Fitting a nanobody to a Jeotgalibacillus carrier domain

A binder at this site had to cover a helical surface rich in valine, leucine and isoleucine while accommodating the acidic side chains around it. Burying nonpolar groups is generally favorable, but stripping water from a carboxylate is costly unless a partner compensates. The target was a carrier domain-containing protein from Jeotgalibacillus, possibly just one domain of it, and the binder was a 120-residue nanobody.

Target sequence: MKSAKELEQLVVKLIAETFERHQPEEIDVMSHLQDDLDLDSVMMLHLIVEMELATGLEIPDESLSVEKLQTVQSLVQLMEERQREGMK

Starting nanobody: EVQLVESGGGLVQAGGSLRLSCAASGFTVSTHLMTWYRQAPGKEREWVAAIYPRGITFYADSVKGRFTISRDNSKNTVYLQMNSLKPEDTAVYYCNVMIRGRRGGYEQYWGQGTQVTVSS

Backbone model:
Amino acid sequence: MKSAKELEQLVVKLIAETFERHQPEEIDVMSHLQDDLDLDSVMMLHLIVEMELATGLEIPDESLSVEKLQTVQSLVQLMEERQREGMK
Amino acid sequence: EVQLVESGGGLVQAGGSLRLSCAASGFTVSTHLMTWYRQAPGKEREWVAAIYPRGITFYADSVKGRFTISRDNSKNTVYLQMNSLKPEDTAVYYCNVMIRGRRGGYEQYWGQGTQVTVSS
């Protein structure tokens, strides 16, 4: 079980490593995935794949909407929710 | 070494169907996001469809309801079933994967492409 802060650090790390566009220090929870980080729809899907591989969590189909995933914080909150569901 | 080989393109009349294949080697398709792109002459390459490792599929609005991406993990191959084809679907179709390189970044791999031509 990862804390909210650990999940945030993981998401930031994955964005910086996956796309090599931003240093981790340039990314915070309020960064917009598309507007601030220049992630297009396919890059956002790729990021989610990496998050699933790194955590072992499965993101449900209905949550894989790029319209619902606006910010880094949105991703962190989604992963927190999935961790609680997996703990049941 | 990572390789992607597309096949199945050809000439078809509008309203017709084609099935494209992307045979992959050097990695496992079921653990990666596999995508199809297309490029018409003089235009930028555009995303068409993607299949998620768990089998969930995504489509560009212009092809929803007409195209289906699928895969056969035992053959390490991804497919694009194209139905109700229109002349505006004419393009070279490419499959694509992004794979994490040993230095931590991602490397994109493209196949050579397969031409699809839809006549009116």

Numbering is sequential along each chain and follows no antibody scheme. Every structure and every effect on binding came from computational prediction, and none was measured.

At the start, binder Leu33 in CDR1, Trp47 in the framework, and Tyr52, Pro53 and Phe58 in CDR2 covered the patch around target Val42, Leu45 and Val49. Binder Arg54 and Arg100 paired with target Glu52 and Glu17, respectively. Each variant was built on the best design so far, called the parent, and compared with it.

1. Binding-wise, the Y52E+P53M+R54K+R100H variant was predicted to be impaired. In the parent, binder Tyr52 and Pro53 lay against target Val49, while the two arginines formed their salt bridges. The variant could not be placed reliably, so its contacts were unknown. A glutamate facing target Glu52 may have been repelled, but no single replacement could be blamed.

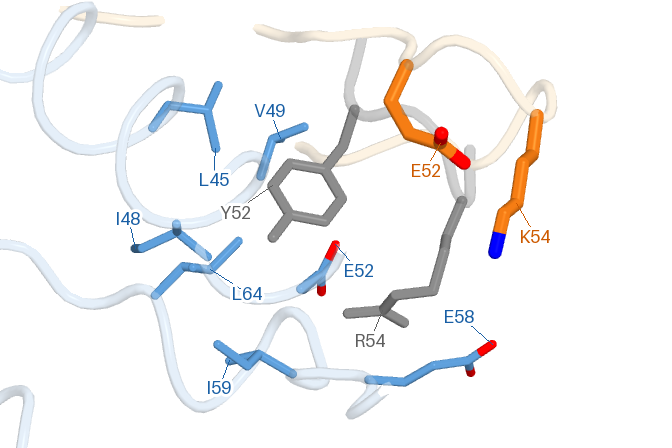
Y52E and R54K near target Val49, Glu52 and Glu58, with old side chains in gray, new ones in orange and target residues in blue. The close-ups each come from a single predicted structure, whose polar contacts are dashed; some don't hold up in repeat predictions, and the text doesn't count them.

2. The T35I+R54E+R100G+Y106R variant's affinity was estimated to be lower than the parent's. Binder Thr35 had only grazed target Val42, whereas binder Tyr106 in CDR3 had rested on target Thr18, His46 and Glu50. No dependable arrangement emerged. Removing both salt-bridging arginines, one with a reversal of charge, plausibly suited the acidic rim poorly.

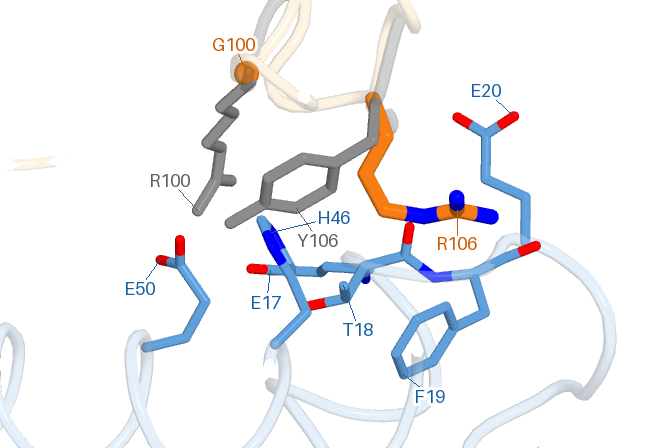
Y106R and R100G, laid onto the parent's pose, near target Glu17, Thr18, His46 and Glu50.

3. With Y52F adopted, the target was expected to be held more tightly. Binder Tyr52 had contacted target Val49 and Glu52, hydrogen bonding to the latter. Phenylalanine gave up that bond, kept both neighbors and also reached target Leu45 and Ile48, while binder Arg54 gained packing against target Glu52. Without its hydroxyl, the ring apparently settled better into the nonpolar patch, which can be worth more than a hydrogen bond. This variant became the parent.

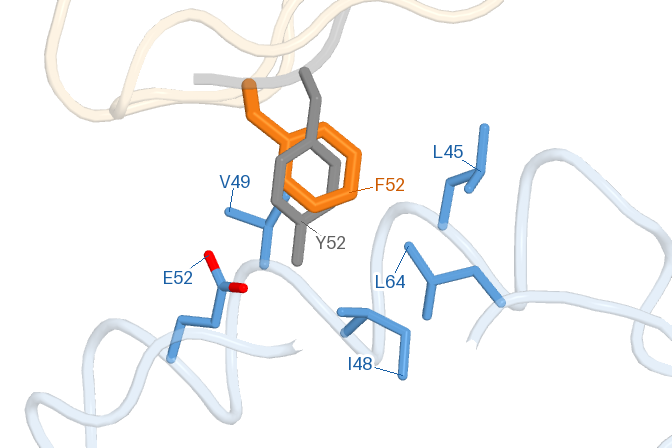
Y52F among target Leu45, Ile48, Val49 and Glu52.

4. Following I56T+F58L+R100P+Y106S, computed affinity decreased relative to the parent. In CDR2, binder Thr56 stayed marginal near target Asp61, and Leu58 retained the contacts with target Leu45 and Leu64. CDR3 changed more: binder Pro100 met target Thr18 and His46 but could not pair with Glu17, and binder Ser106 lost the tyrosine's packing and its hydrogen bond to target Glu50. These losses may have contributed, though a retained contact need not be equally good.

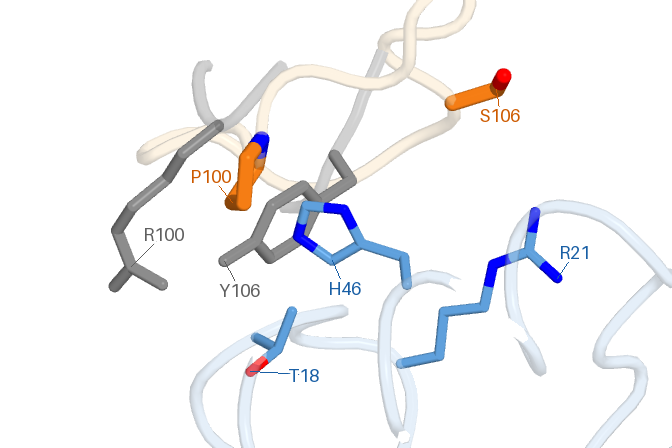
Y106S and R100P near target Thr18, Arg21 and His46, with the parent laid onto the variant's pose.

5. In binding terms, L33T+F52H+R54Y+R100K was modelled as severely impaired. Binder Leu33 and Phe52 had both covered target Leu45 and Val49, and binder Arg54 had formed salt bridges with target Glu52 and Glu58. The variant had no trustworthy placement. It put more polar groups opposite the hydrophobic center and removed a positive charge at the rim, either of which could have been costly.

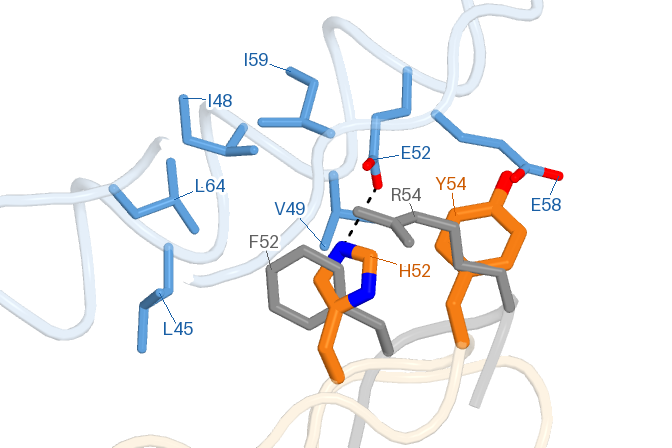
F52H and R54Y near target Leu45, Val49, Glu52 and Glu58.

6. The affinity of L33F+G101R+G104Y+Y106M was estimated to exceed the parent's. Binder Phe33 kept leucine's contacts with target Leu45, His46 and Val49 and added Val42. In CDR3, Arg101 found no lasting partner, Tyr104 merely brushed target Glu17, and Met106 packed only against target Thr18. Elsewhere, binder Trp47 gained target Leu45 and binder Pro53 gained target Leu53, while binder Phe52 lost target Glu52. Fuller nonpolar coverage was a plausible explanation, although the replacements were not separated here. All four were carried forward.

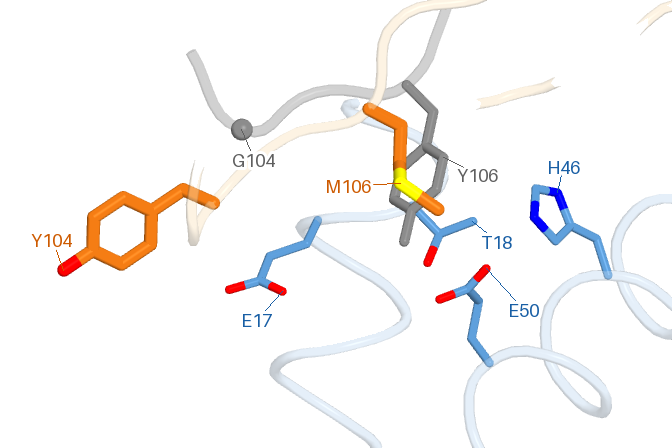
Y106M and G104Y near target Glu17, Thr18, His46 and Glu50.

7. Had R54T been adopted, the target would have been held far more weakly, according to the prediction. Binder Arg54 had lain against target Glu52 and Glu58, formed a salt bridge with the former and hydrogen bonded to the backbone of target Ile59. With threonine, no reliable complex was found. This lone replacement suggested that the acidic edge called for arginine's reach, charge or hydrogen bond donors.

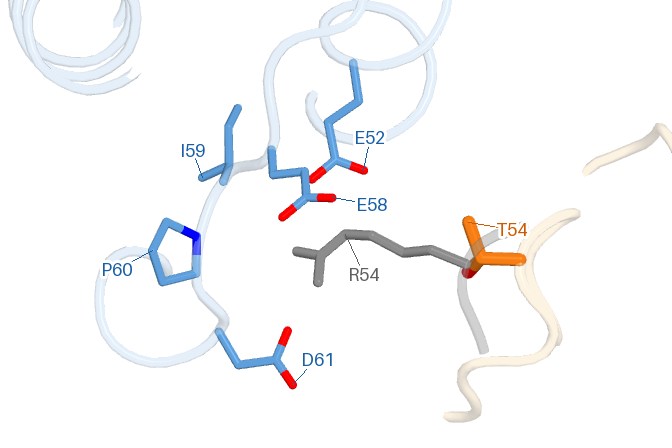
R54T near target Glu52, Glu58 and Ile59.

8. After M98D+R103S, predicted affinity increased over the parent's. Binder Asp98 in CDR3 sat against target His46, as methionine had. Binder Ser103 gave up arginine's faint contact with target Glu17, against which binder Tyr104 now packed. A carboxylate can complement histidine, but no such polar bond appeared, so the contacts did not clearly explain the gain. Both replacements entered the parent.

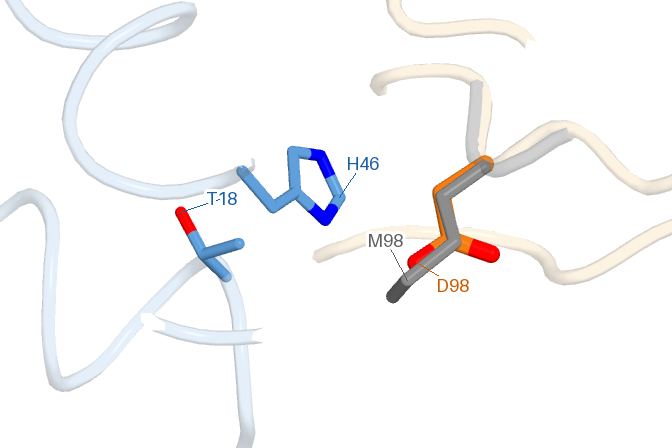
M98D beside target Thr18 and His46.

9. Binding-wise, F33L+G105M was computed to be impaired. Binder Leu33 no longer reached target Val42, while binder Met105 made a backbone hydrogen bond to target Glu20, which glycine had only skimmed. Binder Arg100, Ser103 and Tyr104 gained contacts with target Thr18, Glu17 and Ala16, respectively, but binder Pro53 lost target Leu53 and binder Met106 lost target Glu50. The additions at the edge apparently did not repay the lost packing.

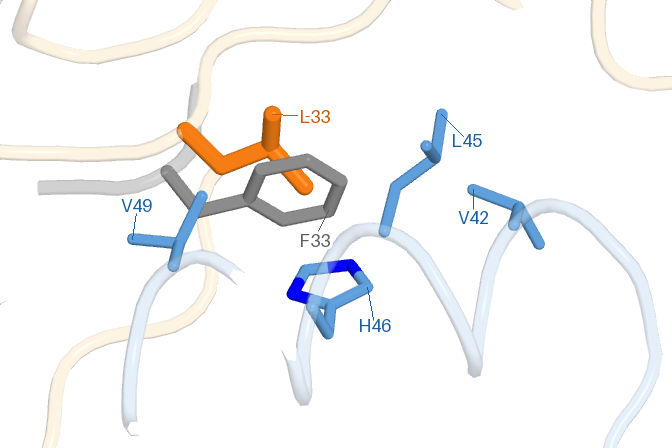
F33L among target Val42, Leu45, His46 and Val49.

10. The F33M+F58Y+Y104L+G105N variant's estimated affinity fell far below the parent's. It removed the binder rings that had rested on the central helix and on target Glu17, and added a hydroxyl to the ring facing target Leu45 and Leu64. Losing binder Gly105 may also have restricted CDR3. With the variant's position uncertain, these possible causes could not be distinguished.

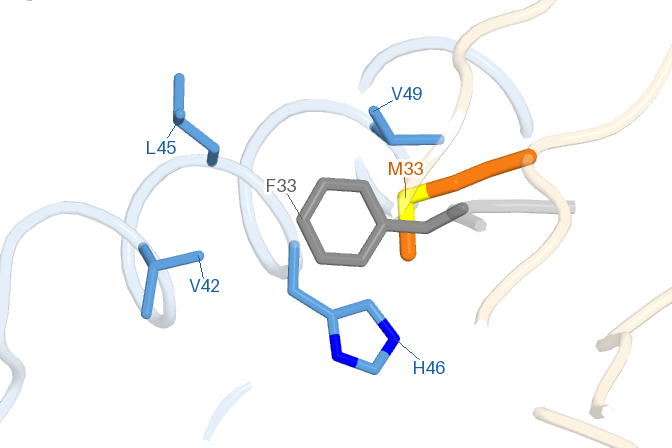
F33M near target Val42, Leu45, His46 and Val49.

11. With P53Y+M106L, the target was predicted to be held much more weakly. Binder Pro53 had fitted against target Val49 and Leu53, and binder Met106 against target Thr18 and Glu50. No credible placement remained. Exchanging compact, rigid proline for tyrosine could have reshaped CDR2, and branched leucine might have fitted less readily than flexible methionine, but neither was tested alone.

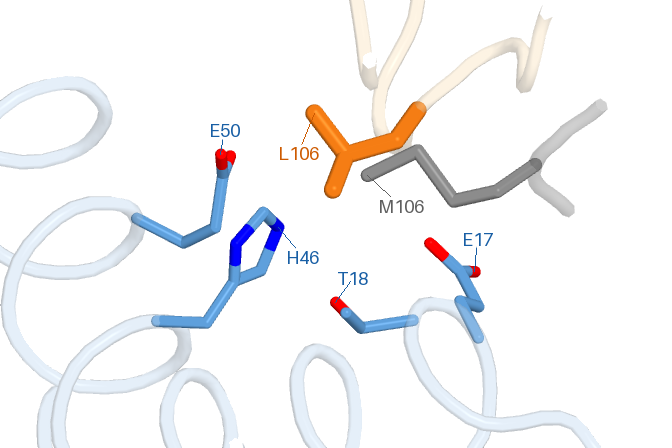
M106L near target Glu17, Thr18, His46 and Glu50.

12. Following F33Y+F58W, modelled affinity decreased sharply from the parent's. Binder Phe33 and Phe58 had both contacted target Leu45, with the latter also reaching target Leu64. Both positions stayed aromatic, yet the variant could not be positioned with confidence. The patch may have had little tolerance for a buried hydroxyl or a bulkier ring.

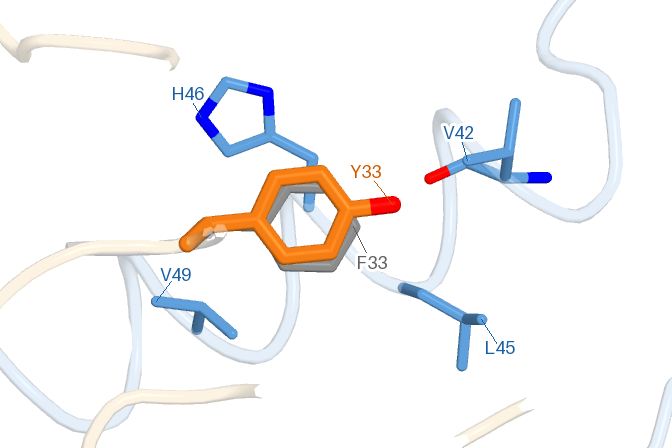
F33Y, laid onto the parent's pose, among target Val42, Leu45, His46 and Val49.

13. As to binding, F33M+Y104W was predicted to be impaired. Binder Met33 retained target Leu45, His46 and Val49 but missed Val42. Binder Trp104 spread beyond target Glu17 to Ala16 and Glu20. As in variant 9, broader contact at the rim seemed a poor trade for thinner coverage of the center.

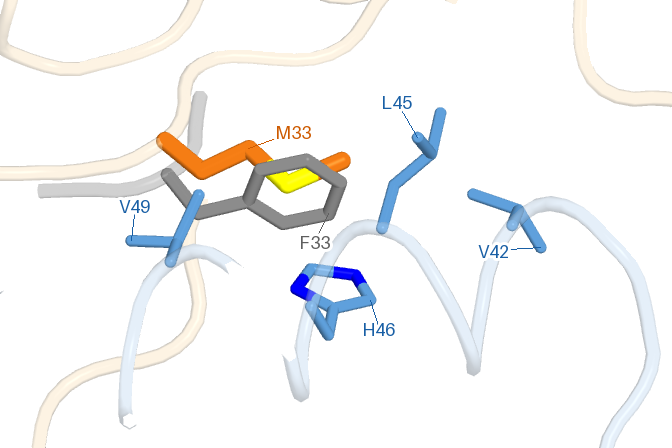
F33M beside target Val42, Leu45, His46 and Val49.

14. The affinity of F33Y+D98L was estimated to be much lower than the parent's. Binder Phe33 and Asp98 had both adjoined target His46, and the variant yielded no dependable contacts to compare. Tyr33 was shared with variant 12, which cast suspicion on its hydroxyl, although a second replacement accompanied it each time.

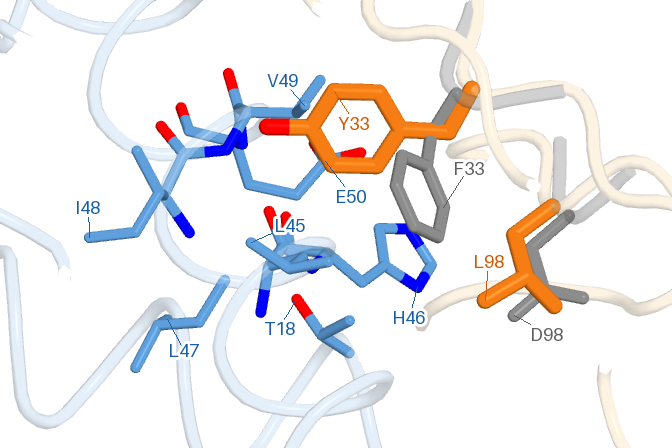
F33Y and D98L, laid onto the parent's pose, near target Thr18, Leu45, His46 and Val49.

15. Had M106Y been adopted, the predicted hold on the target would have weakened. Binder Tyr106 kept methionine's contacts with target Thr18 and Glu50, added Glu17 and hydrogen bonded to Glu50. However, binder Arg100 lost the salt bridge that it made with target Glu50 in the parent. Tyrosine may have competed for that carboxylate, making a local gain at a neighbor's expense.

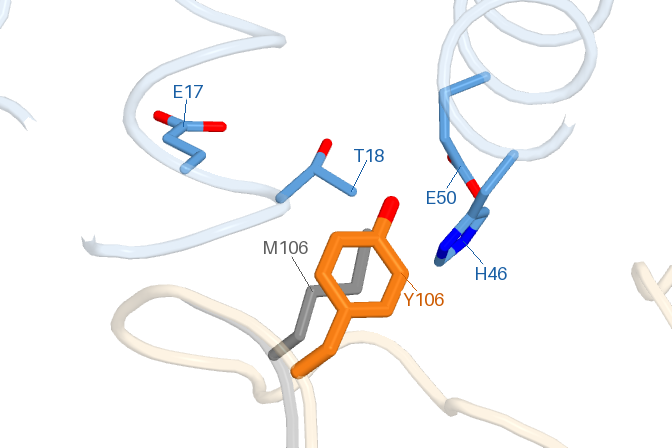
M106Y near target Glu17, Thr18, His46 and Glu50.

16. After F33L alone, computed affinity decreased greatly relative to the parent. Binder Leu33 again kept target Leu45, His46 and Val49 but lost Val42. Binder Tyr104 also left target Glu17, while binder Arg100 gained a hydrogen bond to target Thr18. This reversal isolated the value of Phe33, whose broad ring probably spanned the helix better than leucine could.

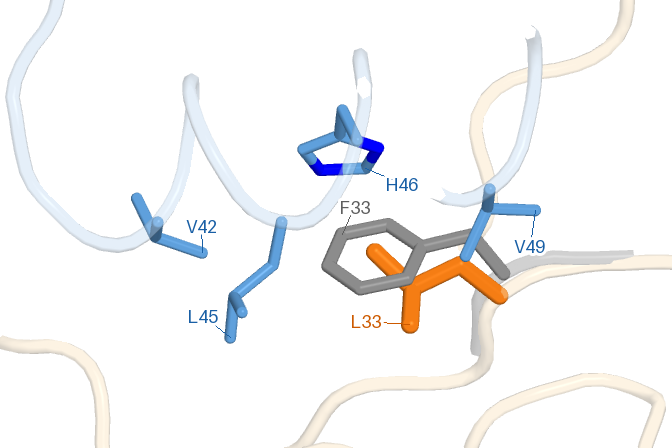
F33L against target Val42, Leu45, His46 and Val49.

17. Binding-wise, F58L was modelled as severely impaired. Binder Phe58 had covered target Leu45 and Leu64, and with leucine the complex was no longer reliably defined. Leucine had reached both residues in variant 4, which also fared worse than its parent. Nonpolar character alone therefore seemed insufficient, and the ring's area or flat shape probably mattered.

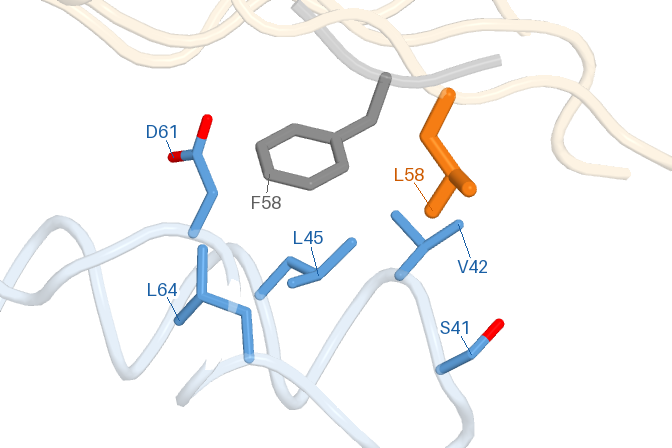
F58L near target Val42, Leu45, Asp61 and Leu64.

18. The Q108E variant's affinity was estimated to be close to the parent's. Neither glutamine nor glutamate at this CDR3 position made a persistent contact, so the added charge presumably lay too far from the target's acidic groups to matter. The parent was retained.

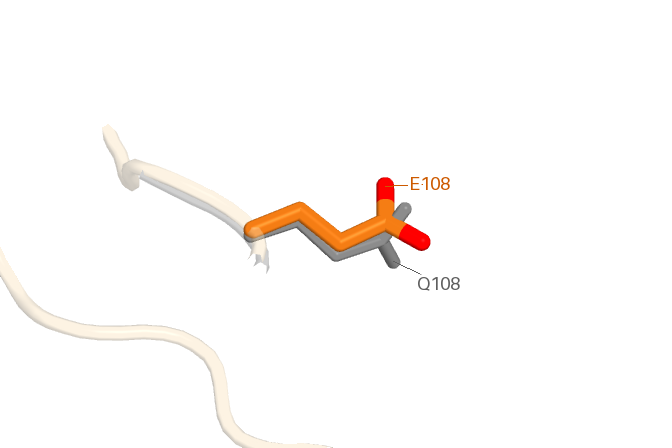
Q108E, with no target residue near enough to be drawn.

19. With F52T+I56T+Y104G+M106Y, the target was expected to be held far more weakly. Binder Thr52 kept target Val49 but lost Leu45 and Ile48, and binder Arg54 stopped packing against target Glu52. Binder Thr56 remained peripheral, Gly104 lost target Glu17, and binder Tyr106 again hydrogen bonded to target Glu50. Uncovering the hydrophobic center probably added to the penalty seen for M106Y alone.

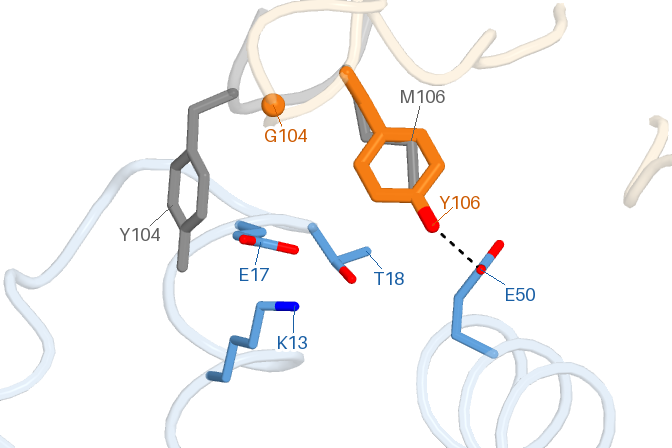
M106Y and Y104G near target Lys13, Glu17, Thr18 and Glu50.

The best design overall was variant 8, which carried L33F+Y52F+M98D+G101R+R103S+G104Y+Y106M. Its predicted binding was far better than that of the starting nanobody, and its interface was modelled with confidence.

Final nanobody: EVQLVESGGGLVQAGGSLRLSCAASGFTVSTHFMTWYRQAPGKEREWVAAIFPRGITFYADSVKGRFTISRDNSKNTVYLQMNSLKPEDTAVYYCNVDIRRRSYGMEQYWGQGTQVTVSS

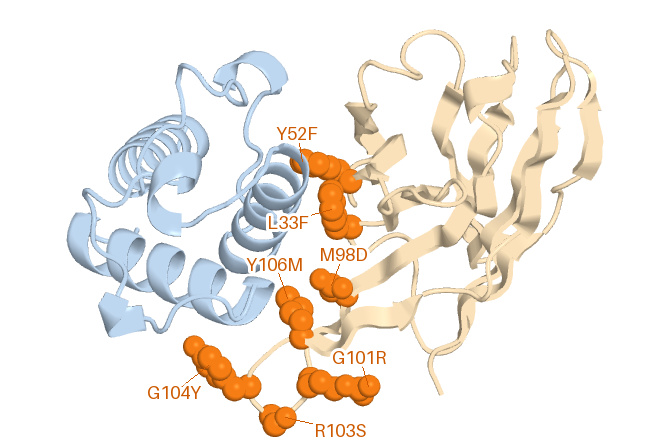
The whole final complex, with the target in pale blue, the binder in pale orange and side chains that differ from the start as orange spheres.

At the center, the predictions favored phenylalanine at binder positions 33, 52 and 58, each supported by a single replacement. Together with binder Trp47 and Pro53, these rings covered target Val42, Leu45, Ile48, Val49, Leu53 and Leu64. At the acidic rim, they favored binder Arg54 facing target Glu52 and the Ile59 backbone, and a flexible binder Met106 beside target Thr18 and Glu50. Binder Arg100 paired with target Glu17 and Glu50 despite the like charge of target Lys13 nearby. Support for that arginine was less direct, as it was for binder Asp98 against target His46 and binder Tyr104 against target Glu17, because these positions changed only alongside others.

The predictions disfavored smaller or more polar side chains in place of the central phenylalanines, a short neutral residue at binder position 54, and extra hydrogen bonds gained at the cost of packing or a salt bridge. Overall, they favored plain aromatic rings over the nonpolar helix, with long, positively charged side chains reaching the glutamates on either side.